# Supplementary Note: Side-Chain Replacements in an Antibody Fv Directed at a Pathogenicity Locus Protein

A single lysine, on a loop that follows a short helix, is the most distinctive feature of this site: both antibody chains reach it, and acidic side chains approach it from each. The target is the Pathogenicity locus protein from an unclassified member of the Methanomassiliicoccales; the sequence shown may be one domain of it. The binder is an antibody Fv, with its heavy variable domain termed HC and its light variable domain LC.

Target sequence: MLPTMEQDERESALKELRTIPIVGEKVAEPLYMLGIRSVKELIGRSPEDMYGELRTMKGYYVEPCILNQLKVAVSMAAKMK

Starting design: VH: QVQLVQSGAEVKKPGASVKVSCKASGYTFRRYPIHWVRQAPGQRLEWMGDIPGHVPLSGYNQKFKGRVTITRDTSASTAYMELSSLRSEDTAVYYCARMTPMGLQSWGQGTLVTVSS VL: DIVMTQSPLSLPVTPGEPASISCRSRQSLVGSDGFVTLAWYLQKPGQSPQLLIYKVSNRASGVPDRFSGSGSGTDFTLKISRVEAEDVGVYYCFQISQTQDTFGGGTKLEIK

Modelled complex:
Amino acid sequence: MLPTMEQDERESALKELRTIPIVGEKVAEPLYMLGIRSVKELIGRSPEDMYGELRTMKGYYVEPCILNQLKVAVSMAAKMK
Amino acid sequence: QVQLVQSGAEVKKPGASVKVSCKASGYTFRRYPIHWVRQAPGQRLEWMGDIPGHVPLSGYNQKFKGRVTITRDTSASTAYMELSSLRSEDTAVYYCARMTPMGLQSWGQGTLVTVSS
Amino acid sequence: DIVMTQSPLSLPVTPGEPASISCRSRQSLVGSDGFVTLAWYLQKPGQSPQLLIYKVSNRASGVPDRFSGSGSGTDFTLKISRVEAEDVGVYYCFQISQTQDTFGGGTKLEIK
């Protein structure tokens, strides 16, 4: 079966997010859940607020280590401009 | 400047459905979840469910399982709550509210739904 | 489902006197990572609810400093150091979790 346009857009967003140093699949997925679709959209976001938002999503488990990974991801995204 | 404007009051018969709309303005709509809360006359606030702006992952109060559906139309900056199989106990004011890291800061004006035979 | 129990249900207060409202959960609202989403809302007569306190103890913008929140684990308290006539209404605690969100039963604050 061919992927839908929405699946293609999701895969493209995740691929771009994984270009951020230290961002693998386990960090890219939470970023996508937060509505982040590009490296630019991550710049200036609050890691603490993002973590808090993830912790309130119904039925979605987030590992505690994600907070520190979000801090690094935001810092790295800002350096990539 | 953040505003949430809800659709008007509704009168329904038992067994019908109602769909309340909540049009948002003054902020980036998809950035923040919308919550739905109701209040029967003289009763406490009751959380019904929510929807994030970014993914179709609605959460629901188990009390309403199977009867409530929460959706959004990002292009119209509008959230919806649909409650089916209405009962007289569902007579209430229904609120939408925008969720931020500080909580439910912006509330709609409320929509009275009356269910009577 | 996290049940939130408030006490008292009704709280008559003489203006200028302090007031204290309790909110208790049967389960800890504080995660192993310290995360907690306990908030307090006031619904004045005929109005939509308004946020007073978020994340246990933080006052929302524009909320007077006579309002304070405290607590941890399963027990949380809203205090009003000196009640004023404008404080009349119903106070609700509210928790957010990854399963579902819950309001307390409410505490009606009245002047007398």

Numbering is sequential along each chain as shown. Every structure and every outcome below was computed; no affinity was measured.

The lysine is target Lys58. In the starting model it formed salt bridges with HC Asp50 and LC Asp101, lay against HC Trp47, and accepted LC Ser97 as a backbone hydrogen-bonding partner. Beside it, the helix carrying target Tyr51, Gly52, Glu53, Arg55 and Thr56 faced mainly LC, while target Tyr32 to Arg37 faced the second heavy-chain loop, CDR-H2. Each variant was compared with the best design so far, called the template.

## LC Asp33Ser

The replacement lay in CDR-L1. In the template, LC Asp33 hydrogen-bonded to target Tyr51, rested against that ring, and formed a salt bridge with target Arg55. Mutant: LC Asp33Ser; predicted classification: strongly affinity-reducing. The template was retained. The variant's placement was too uncertain for its contacts to be read. Serine is polar but uncharged, so the loss of a negative charge facing Arg55 probably contributed.

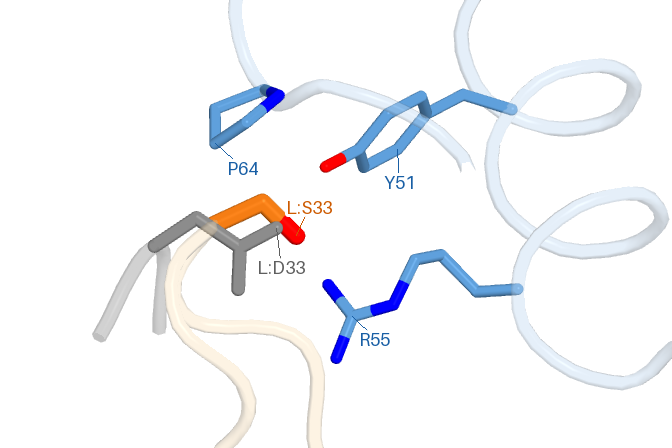
LC Asp33Ser laid onto the earlier design's pose, near target Tyr51, Arg55 and Pro64; old side chain gray, new one orange, target residues blue. Only one of the repeated predictions is pictured each time, with dashes for its possible hydrogen bonds; some don't hold up in repeat predictions, and the text doesn't count them.

## LC Phe35Leu

LC Phe35, also in CDR-L1, lay against target Gly52, Arg55 and Thr56. The predicted effect of LC Phe35Leu on binding, judged against the template, was a reduction, and the template was kept. Leucine made only slight contact with Arg55, and the hydrogen bond from LC Asp33 to target Tyr51 also disappeared. The smaller, non-aromatic side chain probably covered this patch less well.

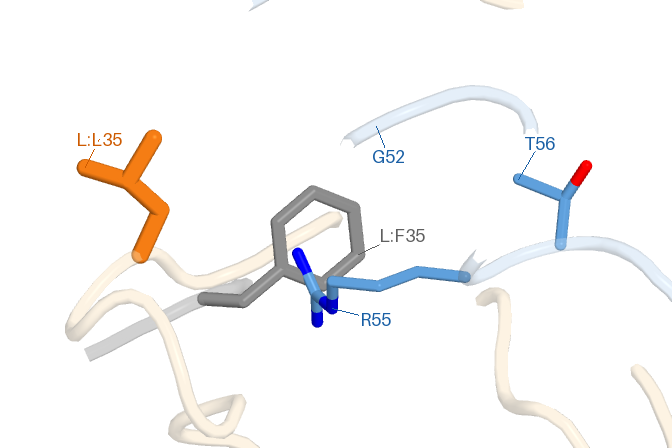
LC Phe35Leu beside target Gly52, Arg55 and Thr56.

## LC Asp33Leu

This variant returned to LC Asp33, with its hydrogen bond to target Tyr51, its contact with that ring, and its salt bridge to target Arg55. Here LC Asp33Leu was predicted to lower binding by a large margin, so the template stood. No dependable placement emerged from which to read new contacts. Leucine is hydrophobic and cannot supply the charge that faced Arg55, a likely part of the cost.

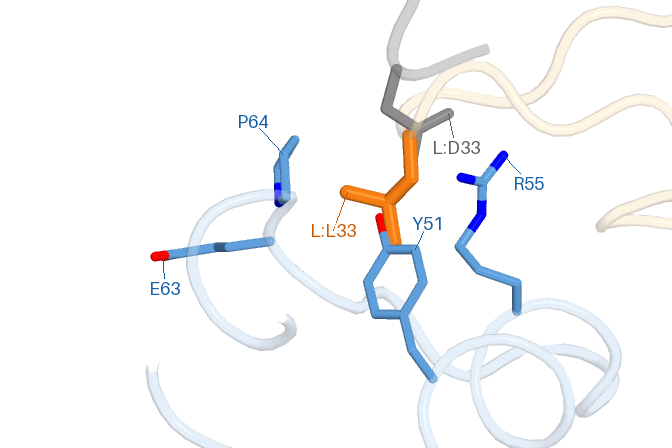
LC Asp33Leu laid onto the earlier design's pose, with target Tyr51, Arg55, Glu63 and Pro64.

## HC Val55Tyr

HC Val55, in CDR-H2, made hydrophobic contact with target Tyr32 and Met33. With HC Val55Tyr, the antibody was predicted to bind the target about as tightly as the template, which was left unchanged. Tyrosine kept the contact with Met33 but not that with Tyr32. HC His54 now also touched Met33, while HC Arg30 came near target Arg37, a pairing of like charges. These mixed changes may have roughly offset one another.

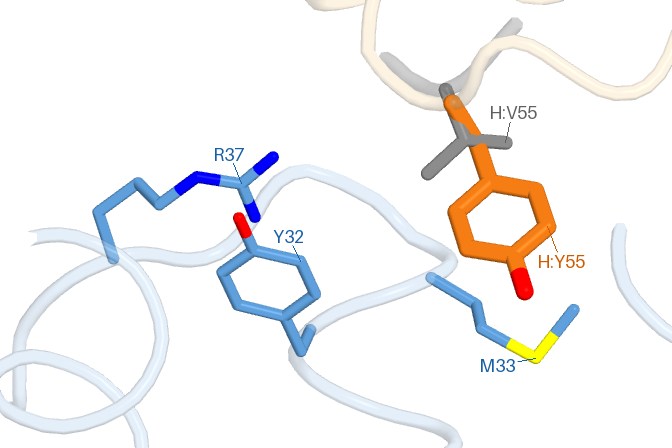
HC Val55Tyr near target Tyr32, Met33 and Arg37.

## HC Leu57Ile + LC Phe35Val

Two replacements were made together. HC Leu57, in CDR-H2, had only light contact with target Met33, Lys58 and Tyr60; LC Phe35 lay against target Gly52, Arg55 and Thr56. Seemingly, the double variant's predicted affinity was lower than the template's, and neither replacement was carried forward. HC Ile57 kept only a glancing contact with Met33, and LC Val35 only one with Arg55. LC Ser32 gained a hydrogen bond to target Tyr51, while LC Asp33 lost its own. The reduced side-chain bulk at LC 35 is a plausible contributor, but the pair does not separate the two effects.

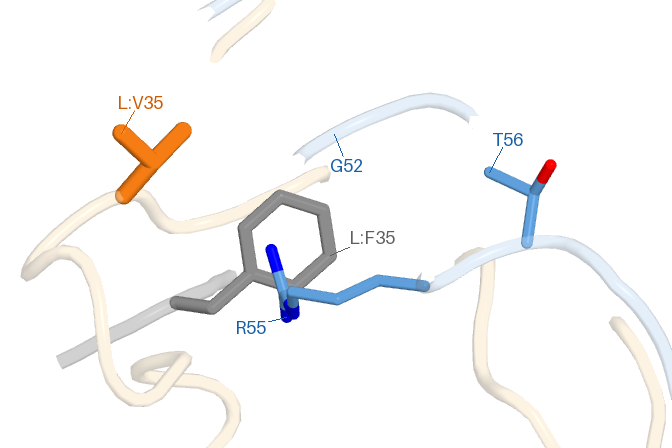
LC Phe35Val, from the double variant, beside target Gly52, Arg55 and Thr56.

## LC Ser97Gln + LC Gln98Asp

Both positions lie in CDR-L3. The backbone of LC Ser97 hydrogen-bonded to target Lys58. The side chain of LC Gln98 hydrogen-bonded to the backbone of target Leu54 and Tyr60 and rested against Arg55, while its backbone paired with that of Gly59. Mutant: LC Ser97Gln + LC Gln98Asp; predicted classification: affinity-reducing. The template was retained. Neither new residue was placed reliably enough for its contacts to be described, so the cause remains open and cannot be assigned to either replacement.

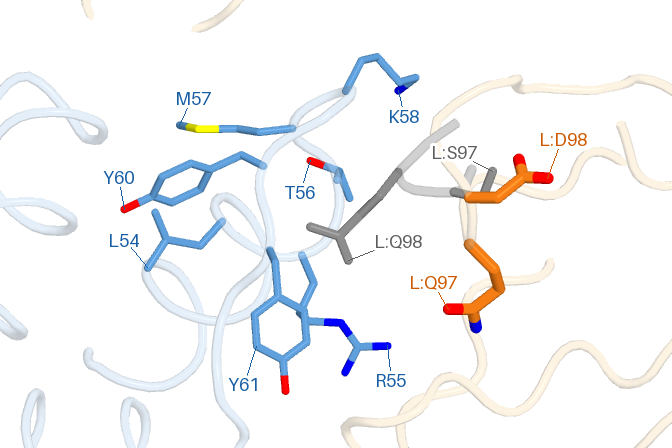
LC Ser97Gln and LC Gln98Asp laid onto the earlier design's pose, around target Leu54 to Lys58, Tyr60 and Tyr61.

## HC Pro52Asn

HC Pro52, in CDR-H2, had no steady contact with the target. The predicted effect of HC Pro52Asn on binding, judged against the template, was an improvement, and the replacement was carried forward into a new template. Asparagine only grazed target Met33 and Met57. Meanwhile HC Arg30 lost its hydrogen bond to the backbone of target Gly35 and its salt bridge with target Glu41. The contacts therefore do not explain the gain.

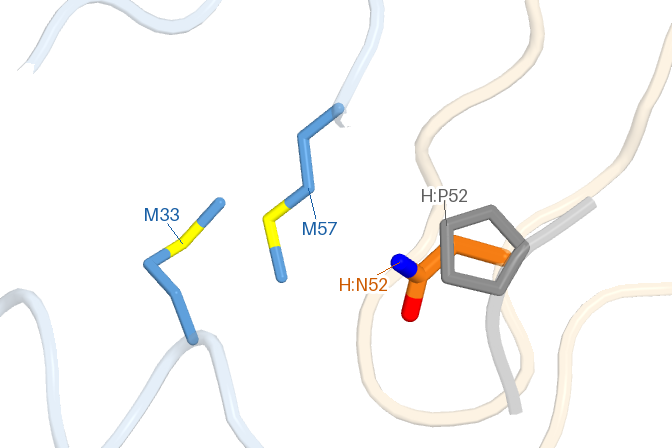
HC Pro52Asn near target Met33 and Met57.

## HC His54Asn + LC Gln98Asn

This pair was built on the template containing HC Asn52. The side chain of HC His54 hydrogen-bonded to the backbone of target Leu34 and to target Glu53; the residue also lay against Leu34 and Gly35, and its backbone hydrogen-bonded to Arg37. LC Gln98 kept the bonds described above and touched both Arg55 and Met57. Here HC His54Asn + LC Gln98Asn was predicted to raise binding, and both replacements entered the template.

HC Asn54 preserved everything except the bond to Glu53. LC Asn98 kept its backbone pairing with Gly59 and its side-chain bond to the Tyr60 backbone, but lost the bond to Leu54 and the contacts with Arg55 and Met57. HC Asp50 now rested against Lys58 as well. Asparagine is smaller than either original residue yet still polar, which may be why key hydrogen bonds survived. The share owed to each replacement is unknown.

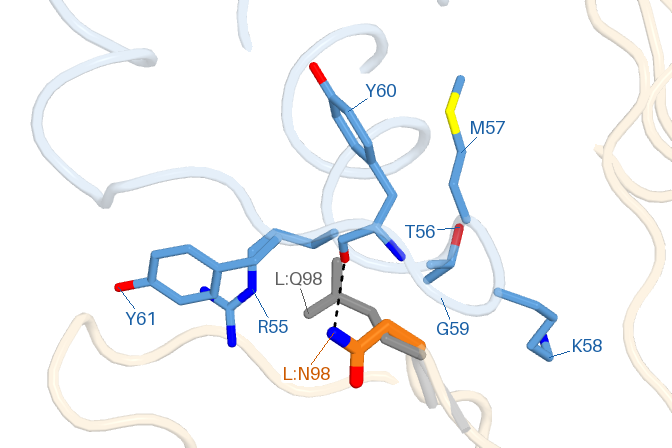
LC Gln98Asn, from the double variant, near target Arg55 to Tyr61.

## LC Ser97Ile

In the updated template, LC Ser97 still offered its backbone hydrogen bond to target Lys58. With LC Ser97Ile, the antibody was predicted to bind the target much less tightly, and the template was unchanged. Isoleucine made only marginal contact with Lys58, without the hydrogen bond. HC Asp50 no longer rested against Lys58, and LC Phe35 lost Gly52 and Thr56, although HC Met99 reached Thr56 and HC Pro101 reached Gly52 and Glu53. A bulky hydrophobic side chain was probably a poor match for the charged lysine.

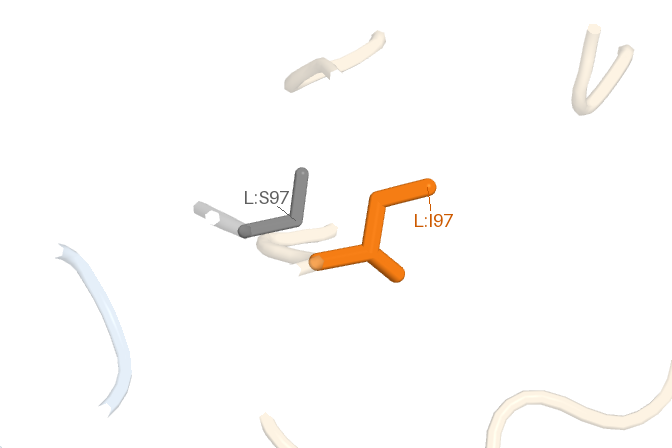
LC Ser97Ile, with no target residue close enough to be drawn.

## LC Asp33Val

In the current template, LC Asp33 hydrogen-bonded to target Tyr51, formed a salt bridge with target Arg55, and lay against target Pro64. Seemingly, the LC Asp33Val variant's predicted affinity was far lower than the template's, and the replacement was not adopted. Its contacts could not be read with confidence. Valine, like the serine and leucine tried here, lacks the negative charge that faced Arg55, so the same inference holds.

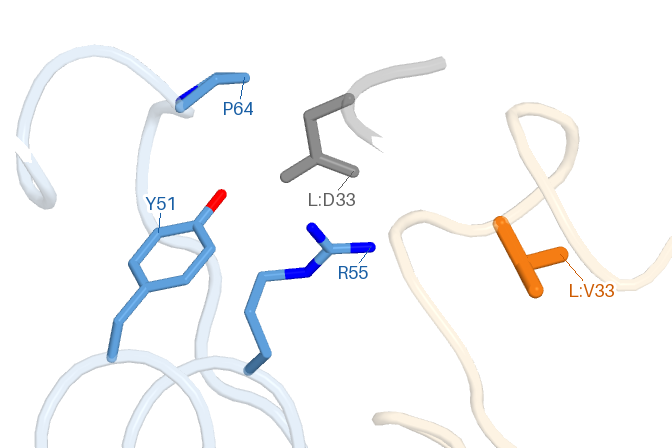
LC Asp33Val laid onto the earlier design's pose, near target Tyr51, Arg55 and Pro64.

## LC Gln100Ser

LC Gln100, in CDR-L3, had only slight contact with target Lys58. Mutant: LC Gln100Ser; predicted classification: affinity-neutral. The template was kept. Serine touched Lys58 just as lightly, though HC Asp50 no longer rested against that lysine. A side chain with so little contact probably had little to lose.

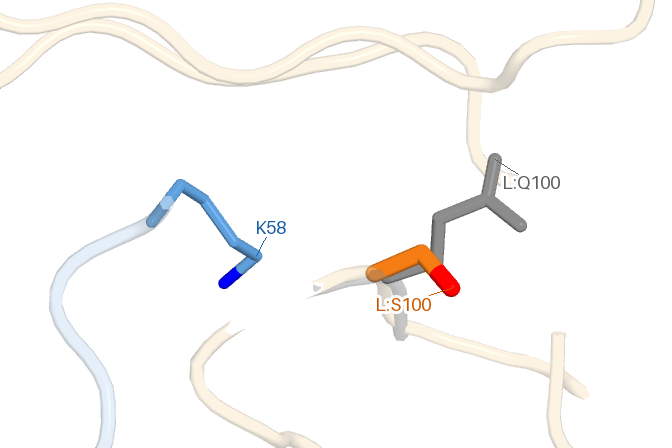
LC Gln100Ser near target Lys58.

## LC Ser97Asp

The feature at stake was again the backbone hydrogen bond from LC Ser97 to target Lys58. The predicted effect of LC Ser97Asp on binding, judged against the template, was neutral, and the template did not change. Aspartate retained the bond, while HC Asp50 lost its contact against Lys58, and LC Phe35 its contact with Thr56. An acidic side chain is compatible in charge with a nearby lysine, which may help explain why it was tolerated.

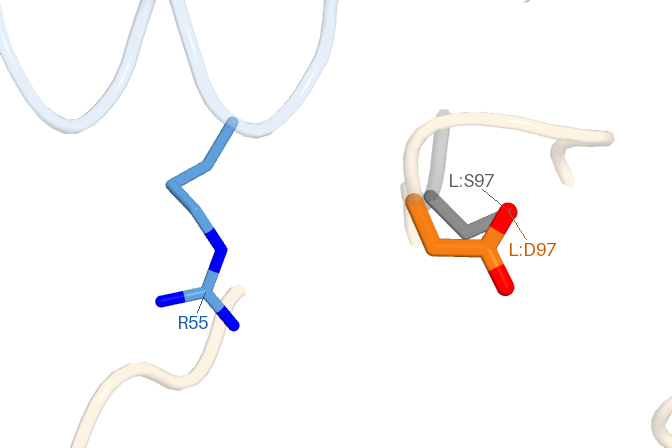
LC Ser97Asp, with target Arg55 drawn.

## HC Asn52Gln + LC Gln100Ser

HC Asn52 grazed target Met33 and Met57, and LC Gln100 had its slight contact with target Lys58. Here HC Asn52Gln + LC Gln100Ser was predicted to keep binding steady, and neither replacement was carried forward. HC Gln52 lay more firmly against Met57, LC Ser100 still made slight contact with Lys58, and HC Asp50 again ceased to rest against it. Since LC Gln100Ser alone was also neutral, the longer amide at HC 52 seemed to add little.

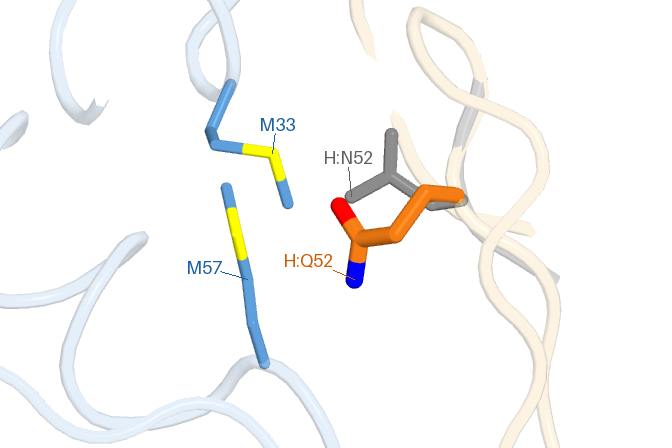
HC Asn52Gln, from the double variant, near target Met33 and Met57.

## HC Val55Ile

HC Val55 held its hydrophobic contacts with target Tyr32 and Met33. With HC Val55Ile, the antibody was predicted to bind the target about as tightly, and the template remained in place. Isoleucine kept both contacts, and LC Asp33 additionally lay against target Tyr51. The two side chains are alike in character, which probably accounts for the small effect.

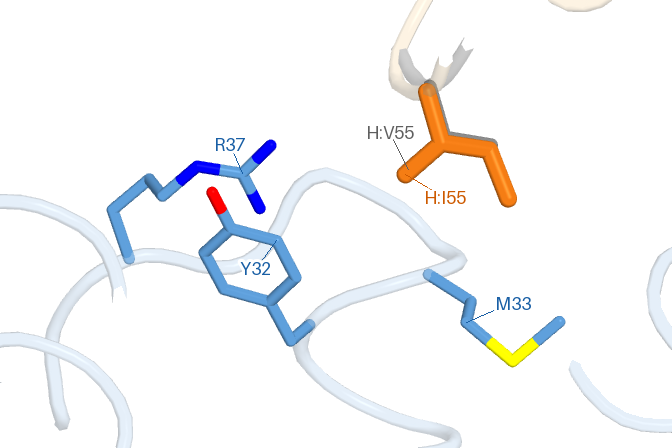
HC Val55Ile near target Tyr32, Met33 and Arg37.

## LC Val30Leu + LC Ser97Asp

LC Val30, in CDR-L1, had no steady contact with the target; LC Ser97 supplied its backbone hydrogen bond to target Lys58. Seemingly, the double variant's predicted affinity was about the same as the template's, and neither replacement was adopted. LC Leu30 still made no steady contact, and LC Asp97 kept the bond. LC Asp33 gained contact with target Tyr51, while HC Asp50 no longer rested against Lys58. With LC Ser97Asp neutral alone, LC Val30Leu appeared to matter little, as its lack of contact would suggest.

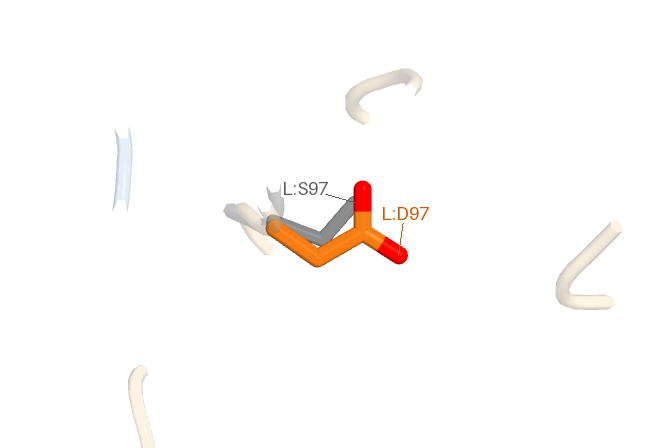
LC Ser97Asp, from the double variant, with no target residue close enough to be drawn.

## LC Asp101Trp

LC Asp101, in CDR-L3, formed a salt bridge with target Lys58. Mutant: LC Asp101Trp; predicted classification: strongly affinity-reducing. The template was retained. No trustworthy placement was available for the tryptophan. The replacement exchanged a negative charge facing a lysine for a large, neutral aromatic group, and the loss of that charge is a likely contributor.

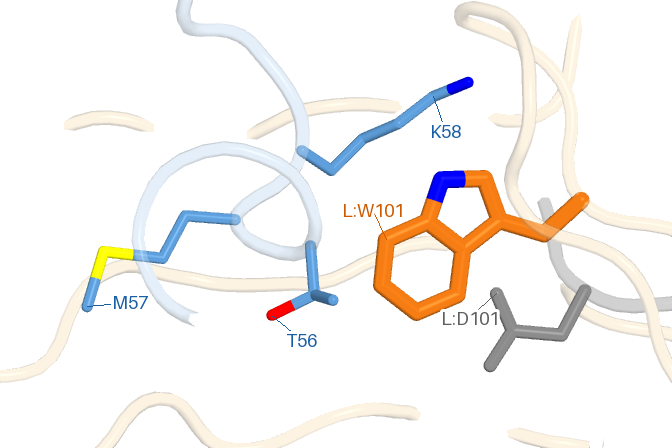
LC Asp101Trp laid onto the earlier design's pose, near target Thr56, Met57 and Lys58.

## LC Phe35Asn

LC Phe35 lay against target Gly52, Arg55 and Thr56. The predicted effect of LC Phe35Asn on binding, judged against the template, was a reduction, and the template stood. Asparagine's backbone hydrogen-bonded to Arg55, but the broad side-chain contact was gone. LC Asp33 touched Tyr51, and HC Asp50 no longer rested against Lys58. The small polar side chain probably could not replace the phenylalanine's hydrophobic coverage.

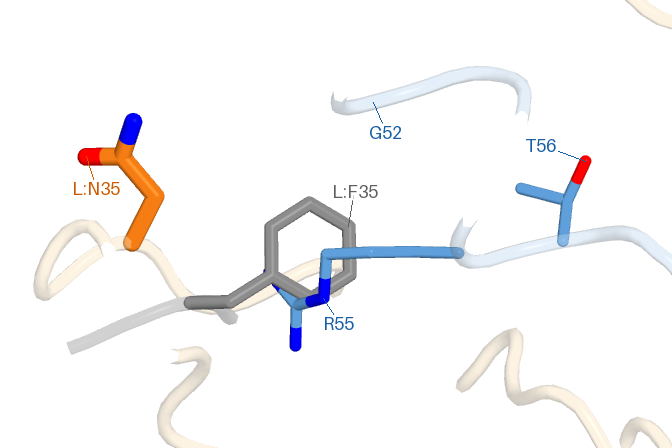
LC Phe35Asn beside target Gly52, Arg55 and Thr56.

## Final design

The overall best was the template carrying HC Pro52Asn, HC His54Asn and LC Gln98Asn. It was predicted to bind far better than the starting design, with a confidently modelled interface.

Final design: VH: QVQLVQSGAEVKKPGASVKVSCKASGYTFRRYPIHWVRQAPGQRLEWMGDINGNVPLSGYNQKFKGRVTITRDTSASTAYMELSSLRSEDTAVYYCARMTPMGLQSWGQGTLVTVSS VL: DIVMTQSPLSLPVTPGEPASISCRSRQSLVGSDGFVTLAWYLQKPGQSPQLLIYKVSNRASGVPDRFSGSGSGTDFTLKISRVEAEDVGVYYCFQISNTQDTFGGGTKLEIK

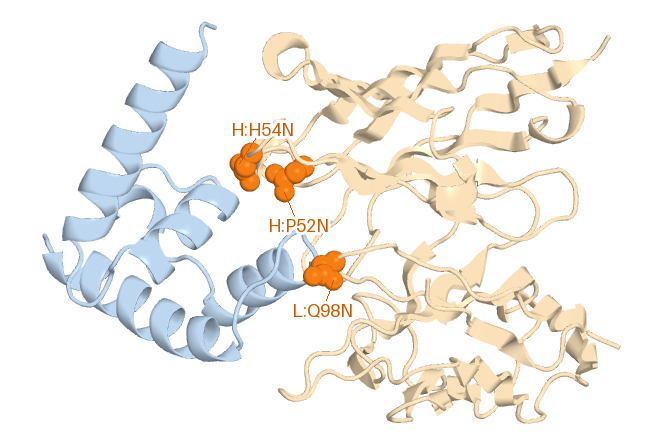
The whole final complex, target pale blue and antibody pale orange, with side chains that differ from the start as orange spheres.

## What this target wants from a binder

The predictions favor acidic side chains opposite the target's basic residues. At LC 33, aspartate facing target Arg55 and Tyr51 was preferred to serine, leucine and valine, each with a large predicted loss. At LC 101, aspartate facing target Lys58 was strongly preferred to tryptophan, the only alternative tried. HC Asp50 also paired with Lys58, but was never varied.

LC 35 favors a large aromatic side chain over target Gly52, Arg55 and Thr56. Leucine and asparagine were each predicted to weaken binding, as was valine, though only alongside another replacement.

LC 97 favors a residue that preserves the backbone hydrogen bond to Lys58: serine and aspartate did so, whereas isoleucine did not and is best avoided. Glutamine there was tested only together with LC Gln98Asp, so that loss has no clear owner.

In CDR-H2, HC 55 accepts valine, isoleucine or tyrosine against target Met33. HC 52 favors asparagine over proline, for reasons the contacts leave unclear, and glutamine appears tolerable. Asparagines at HC 54 and LC 98 are favored as a pair, their separate merits unresolved. LC 100, and probably LC 30, offer little leverage.